Biochemist: A phenylalanine sits on a helix in the target site, among charged and polar neighbours. The target is a putative monooxygenase from Alphaproteobacteria, and the design is a 63-residue minibinder.

Target sequence: MLNSLFIFAEITPKPEHYKDAQQAIIGILERTRAEAGCLVFDLFQSPDQDTLYLYEKWTDQNALDQHHAQPYTAAVFKSYQTWLAKPPRILPMNSVT

Starting binder: SLDDDEPGGPSLADLKEMYAEIMEYRKDGGDPASFKEWMRIYKIQLRQYEERIAEKLAKLKKQ

Here is the predicted structure of the unmutated complex.
Amino acid sequence: MLNSLFIFAEITPKPEHYKDAQQAIIGILERTRAEAGCLVFDLFQSPDQDTLYLYEKWTDQNALDQHHAQPYTAAVFKSYQTWLAKPPRILPMNSVT
Amino acid sequence: SLDDDEPGGPSLADLKEMYAEIMEYRKDGGDPASFKEWMRIYKIQLRQYEERIAEKLAKLKKQ
């Protein structure tokens, strides 16, 4: 039986690049949410505005893989090599309920 | 060069930098689960790169 995939991502920009990192995700929100297998793609930030978070839900692994193959996703990852203090932490999650 | 004509994807140099960053993340005590996901992402983008190169070579052979 196929189950949805849930992803939590923690993005830690260098302080001088926080707005750059934030805007890069905002710039792909519409296209990402339009991908056939994208069920949730929501951007959050910490209250002190030094960390970005993504909550994602995908229909299956193939949908997530297709998202990671998109040129606009790859462009964000390339920019993040310069803008982030460390690579994004990407954690798959399962529902407890 | 084949590598320079790559609309819509990372170059080979970009992929080498990505791999090096993933390995450094792991060596610096990075989360094993996140390392596994980054390796999956890397392999996907490497395969896409290889497919783009194969398409360019096929076009050259049709001449």

How do they meet?

Structural biologist: That residue is the target's Phe77, and the binder's Trp38 and Ile41 rest against it. The binder's second helix spans the target's helical surface and the strand around Ile90, while its first helix meets target Lys78, Gln81 and Pro87. All structures and binding changes here are computed, and only experiments could confirm them.

Biochemist: The first step combines Glu21→Lys, Tyr25→Glu, Arg40→Met and Gln48→Ile in the binder. What happens?

Structural biologist: On the first helix, Glu21 touches target Gln81 and Tyr25 touches Pro87. On the second, Arg40 meets target Gln61 and forms a salt bridge with Asp65, while Gln48 rests on Ala69. Predicted binding becomes far weaker, and the binder has no reliable placement. Losing the salt bridge or the aromatic packing could contribute, but no mutation can be singled out.

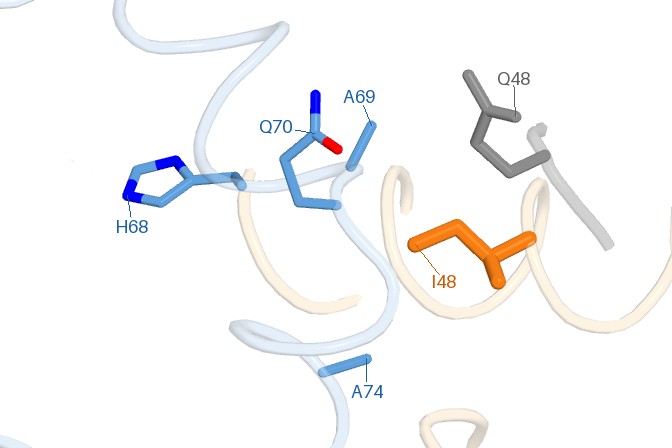
Gln48→Ile near target His68, Ala69, Gln70 and Ala74, with the old side chain gray, the new one orange and target residues blue. Only one of the repeated predictions is pictured each time, with dashes for its possible hydrogen bonds; the description keeps to bonds found in a majority of the models.

Biochemist: Back on the starting design, what about Asp31→Gln?

Structural biologist: Asp31, in the loop between the binder's helices, forms a salt bridge with target Arg89. With glutamine, predicted binding is far weaker, and no dependable complex emerges. An amide can form hydrogen bonds but carries no charge, so the negative charge may be what matters.

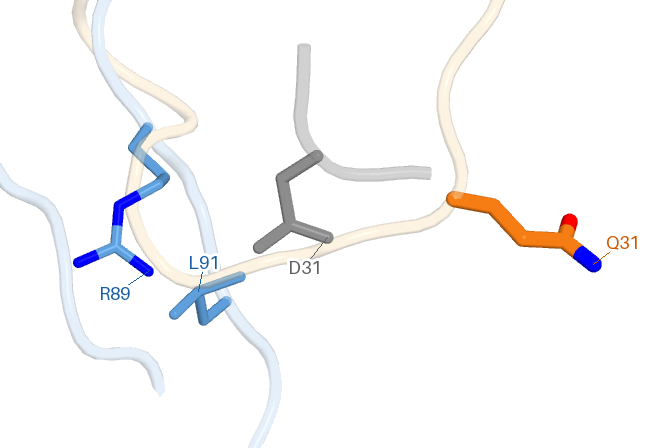
Asp31→Gln, overlaid on the earlier design's pose, with target Arg89 and Leu91.

Biochemist: And Asp31→Leu?

Structural biologist: This replaces the same partner of target Arg89 with a hydrophobic side chain. Again predicted binding is much weaker, leaving the binder's position uncertain. Leucine resembles aspartate in shape, which suggests that filling the space is not enough. The starting design remains the current lead.

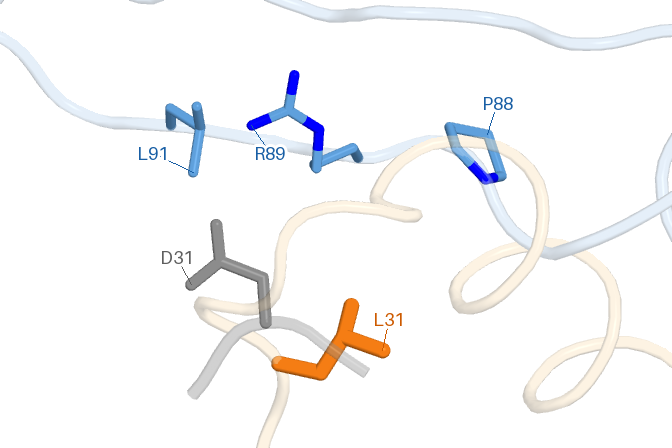
Asp31→Leu, overlaid on the earlier design's pose, with target Pro88, Arg89 and Leu91.

Biochemist: What does Glu37→Met do on the second helix?

Structural biologist: Glu37 lies against target Ile90 and Pro92. The mutation gives stronger predicted binding and becomes the current lead. Methionine keeps the Ile90 contact and reaches target Leu64 in place of Pro92. A flexible, nonpolar chain probably suits those hydrophobic neighbours better than a carboxylate, which is costly to take out of water.

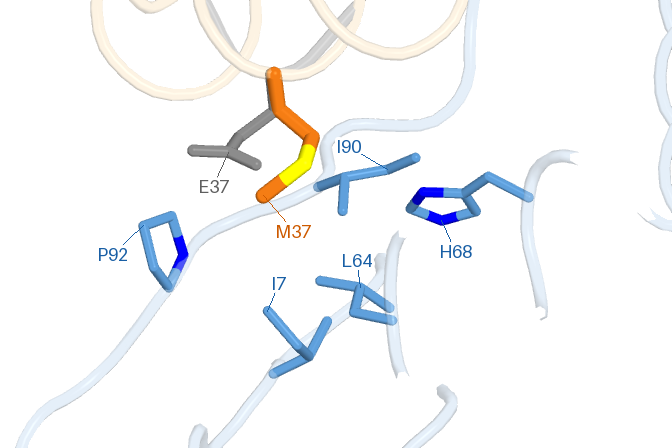
Glu37→Met among target Ile7, Leu64, His68, Ile90 and Pro92.

Biochemist: With Met37 in place, how does Glu21→Gln fare?

Structural biologist: Glu21 leans on target Gln81. Predicted binding is stronger with glutamine, so it is carried forward. It preserves the packing and adds a hydrogen bond to the backbone of Gln81. Either that bond or the removal of a charge from the interface could account for the gain.

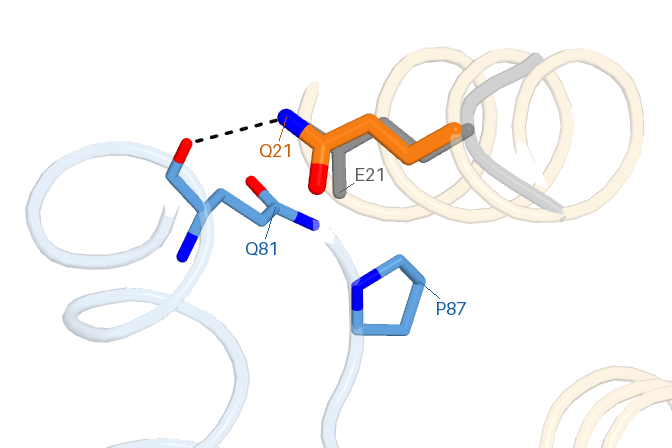
Glu21→Gln beside target Gln81 and Pro87.

Biochemist: What about the opposite exchange on the second helix, Gln48→Glu?

Structural biologist: Gln48 sits against target Ala69. Predicted binding is about the same, and the mutation is not kept. Glutamate makes the same contact, and binder Ile44 settles against target His68. The two side chains are similar in shape, and the charge seems to matter little here.

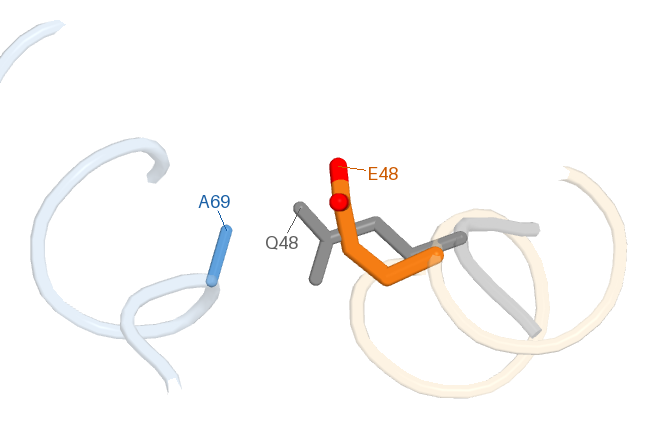
Gln48→Glu beside target Ala69.

Biochemist: The next step brings together Asp3→Glu, Gly9→Leu, Trp38→Asn and Gln48→Glu. Where do those sit?

Structural biologist: In the binder's opening loop, Asp3 has no lasting target contact and Gly9 only grazes Pro71. On the second helix, Trp38 covers target Phe77, Pro87, Pro88 and Ile90 and hydrogen-bonds to the Pro88 backbone, while Gln48 touches Ala69. Together the mutations make predicted binding stronger, and all four enter the current lead.

Leu9 rests on target Pro71, and its backbone hydrogen-bonds to Lys78. Asn38 gives up the tryptophan's packing but keeps the bond to Pro88. Glu3 stays free and Glu48 stays on Ala69. Binder Ser34 also gains a bond to the Pro88 backbone, and binder Ile44 meets His68. The added loop contacts may offset the lost ring, but the credit cannot be divided, beyond noting that Glu48 did little alone.

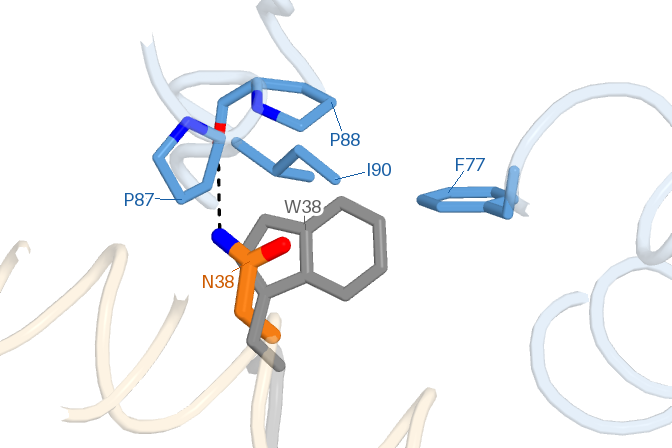
Trp38→Asn with target Phe77, Pro87, Pro88 and Ile90.

Biochemist: Staying in that opening loop, what follows from Pro10→Lys?

Structural biologist: Pro10 lies on target Ala74. Predicted binding weakens, so proline stays. Lysine reaches target Phe77 and Lys78 and hydrogen-bonds to Gln81, but binder Glu17 loses its contact with Gln81 and binder Met18 loses Phe77. The lysine may be displacing its neighbours, and proline's rigidity may help shape the loop.

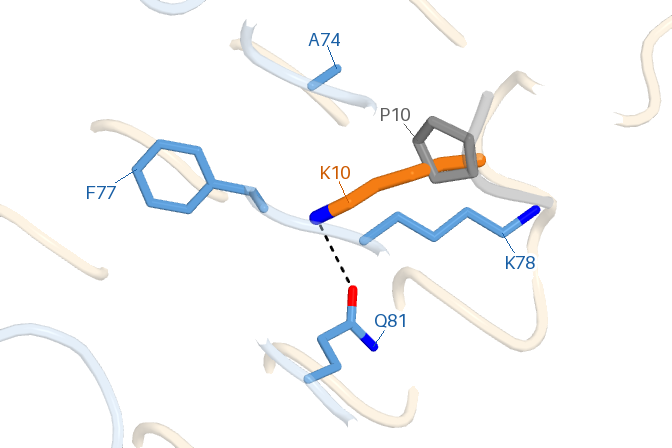
Pro10→Lys with target Ala74, Phe77, Lys78 and Gln81.

Biochemist: How about Gln21→Met?

Structural biologist: Gln21 touches target Gln81 and bonds to its backbone. There is little change in predicted binding, and the current lead stands. Methionine retains the packing without the hydrogen bond. That suggests the earlier gain here owes more to removing glutamate's charge than to making the bond.

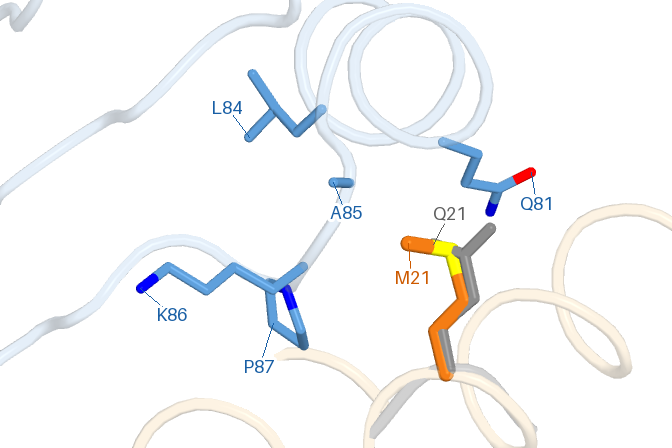
Gln21→Met near target Gln81, Leu84, Ala85, Lys86 and Pro87.

Biochemist: What comes of combining Glu3→Asp, Asp31→Glu, Ile44→Val and Glu51→Lys?

Structural biologist: Neither Glu3 nor the second helix's Glu51 contacts the target consistently. Asp31 now merely brushes target Leu91, while Ile44 lies across Asp65, His68 and Ala69. Predicted binding holds roughly level, and none is adopted. Glu31 touches target Arg89 and Leu91, forming a salt bridge with the arginine, and Val44 keeps isoleucine's partners. Binder Ser34 loses its bond to Pro88. The interface substitutions are conservative and seem tolerated, though gains and losses could be cancelling.

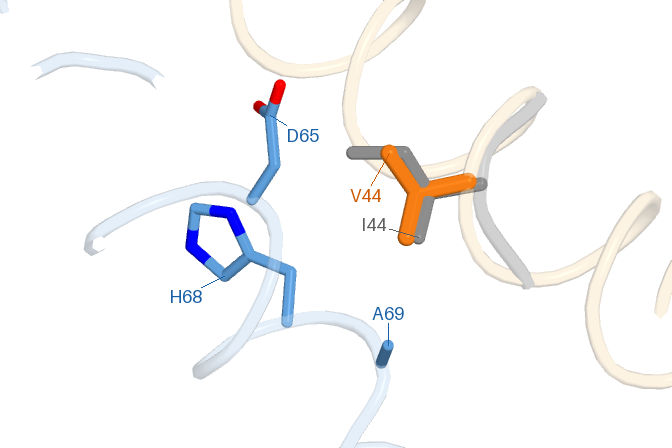
Ile44→Val with target Asp65, His68 and Ala69.

Biochemist: And Ala33→Gly, early in the second helix?

Structural biologist: Ala33 makes only glancing contact with target Ile90 and Leu91. Predicted binding is essentially unchanged, so alanine remains. Glycine just skims Ile90, and binder Met37 picks up target Pro92. The methyl group apparently contributes little.

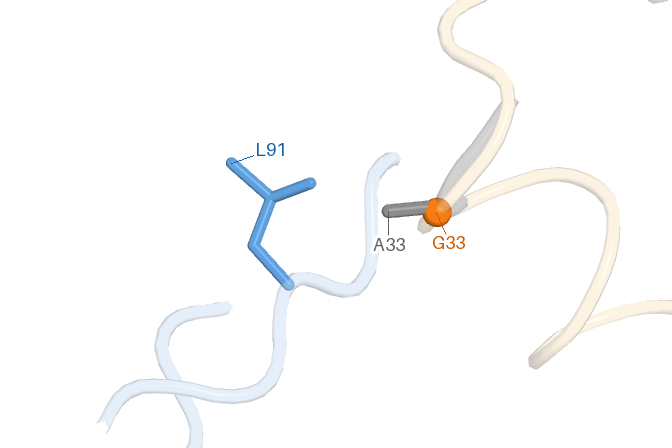
Ala33→Gly beside target Leu91.

Biochemist: Another step has Gly8→Gln, Ile22→Phe, Ile41→Leu and Gln45→Val. How does it compare?

Structural biologist: Gly8, in the loop, grazes target Ala75 and Lys78, and Ile22, on the first helix, grazes Pro87. Ile41 sits against target His68 and Phe77, while Gln45 bonds to the His68 backbone and touches Ala74. This set has weaker predicted binding and is dropped.

Gln8 now rests on Ala75 and Phe22 on Pro87, and Leu41 keeps the same partners, but Val45 hardly reaches His68. Binder Glu17 and Gln21 lose their packing against target Gln81, and binder Met18 shifts there from Phe77. Binder Pro10 and Met37 gain Lys78 and Pro92, respectively. Valine's side chain cannot hydrogen-bond, which is a plausible cost, though this step does not isolate it.

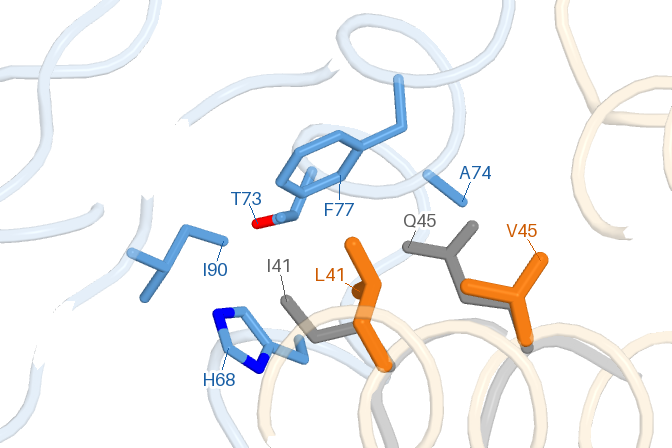
Ile41→Leu and Gln45→Val with target His68, Thr73, Ala74, Phe77 and Ile90.

Biochemist: What does reversing a charge on the first helix do, with Glu17→Arg?

Structural biologist: Glu17 rests against target Gln81. Predicted binding comes out much the same, and glutamate is retained. Arginine keeps the contact and adds a hydrogen bond to Gln81, which perhaps only replaces a comparable bond to water.

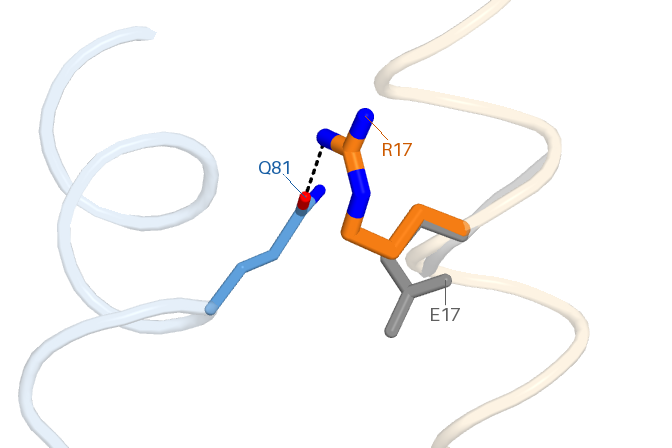
Glu17→Arg beside target Gln81.

Biochemist: And Ala33→Ser?

Structural biologist: Alanine, as before, lightly brushes target Ile90 and Leu91. Serine leaves predicted binding about where it is and is not taken up. It makes faint contact with those residues and Pro92. This looks like an edge position where small side chains are interchangeable.

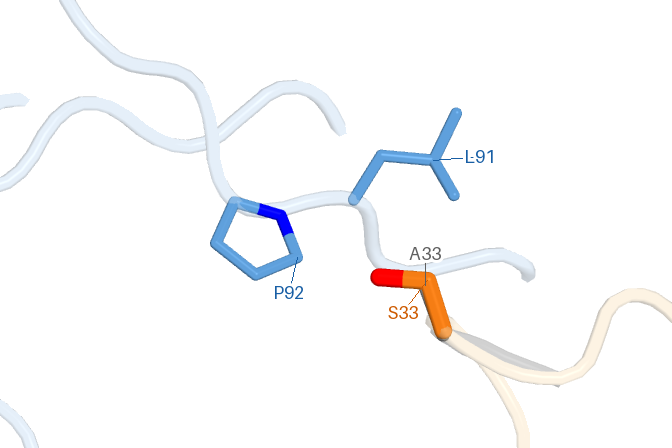
Ala33→Ser near target Leu91 and Pro92.

Biochemist: What happens with Asp31→Val?

Structural biologist: In the current lead, Asp31 scarcely reaches target Leu91. With valine, predicted binding is far weaker, and there is no trustworthy bound arrangement, so aspartate stays. That faint contact does not explain the loss. However, glutamine, leucine and valine all remove the charge, while glutamate, tolerated in combination, keeps it. Longer-range attraction to target Arg89 is a reasonable inference.

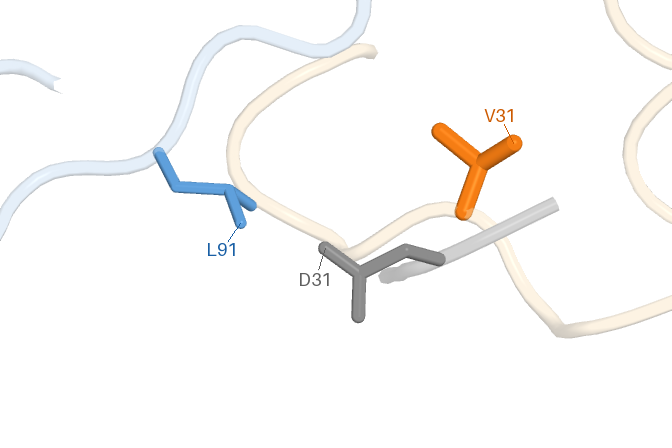
Asp31→Val, overlaid on the earlier design's pose, with target Leu91.

Biochemist: How do Asp14→Leu, Ala33→Trp, Arg40→Val and Ile41→Tyr fare together?

Structural biologist: Asp14, on the first helix, forms a salt bridge with target Lys78, and its backbone bonds to Gln81. Ala33 skims target Ile90 and Leu91, Arg40 touches Gln61 and pairs with Asp65, and Ile41 lies on His68 and Phe77. The result is much weaker predicted binding, with no placement reliable enough to read contacts from. Lost salt bridges and crowding by the larger rings are both possible causes.

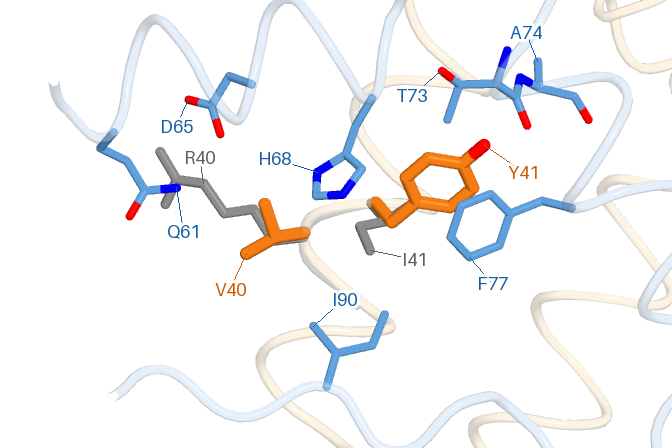
Ile41→Tyr and Arg40→Val, overlaid on the earlier design's pose, with target Gln61, Asp65, His68, Thr73, Ala74, Phe77 and Ile90.

Biochemist: Which design is best overall?

Structural biologist: The current lead, which carries Asp3→Glu, Gly9→Leu, Glu21→Gln, Glu37→Met, Trp38→Asn and Gln48→Glu. Its predicted binding is far stronger than the starting design's, and its interface is modelled with confidence.

Final binder: SLEDDEPGLPSLADLKEMYAQIMEYRKDGGDPASFKMNMRIYKIQLREYEERIAEKLAKLKKQ

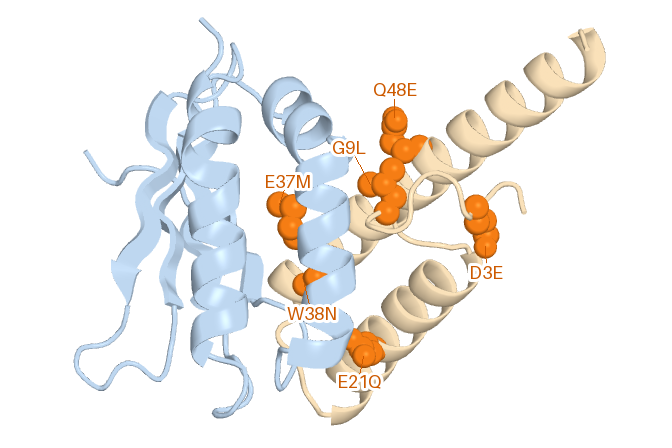
The whole final complex, with the target pale blue, the binder pale orange and side chains that differ from the start as orange spheres.

Biochemist: So what does this target want from a binder?

Structural biologist: The predictions most clearly favor an acidic residue at binder position 31, a nonpolar chain such as methionine at 37 against target Leu64 and Ile90, and an uncharged residue at 21 beside Gln81. They also prefer proline to lysine at 10. Leu9 and Asn38 are supported only as part of a group.

The modelled interface also rests on binder Asp14 and Arg40 pairing with target Lys78 and Asp65. Binder Met18 and Ile41 cover Phe77, Tyr25 covers Pro87, and Ile44 lies over His68 and Ala69, while the binder's polar Ser34, Asn38 and Gln45 bond to the target backbone. None of these is probed alone. Binder positions 17, 33 and 48 allow some variation.

The predictions argue against neutralizing position 31 and, less certainly, against removing the salt bridges, putting large rings at 33 and 41, or adding contacts at the expense of those already made with target Phe77 and Gln81.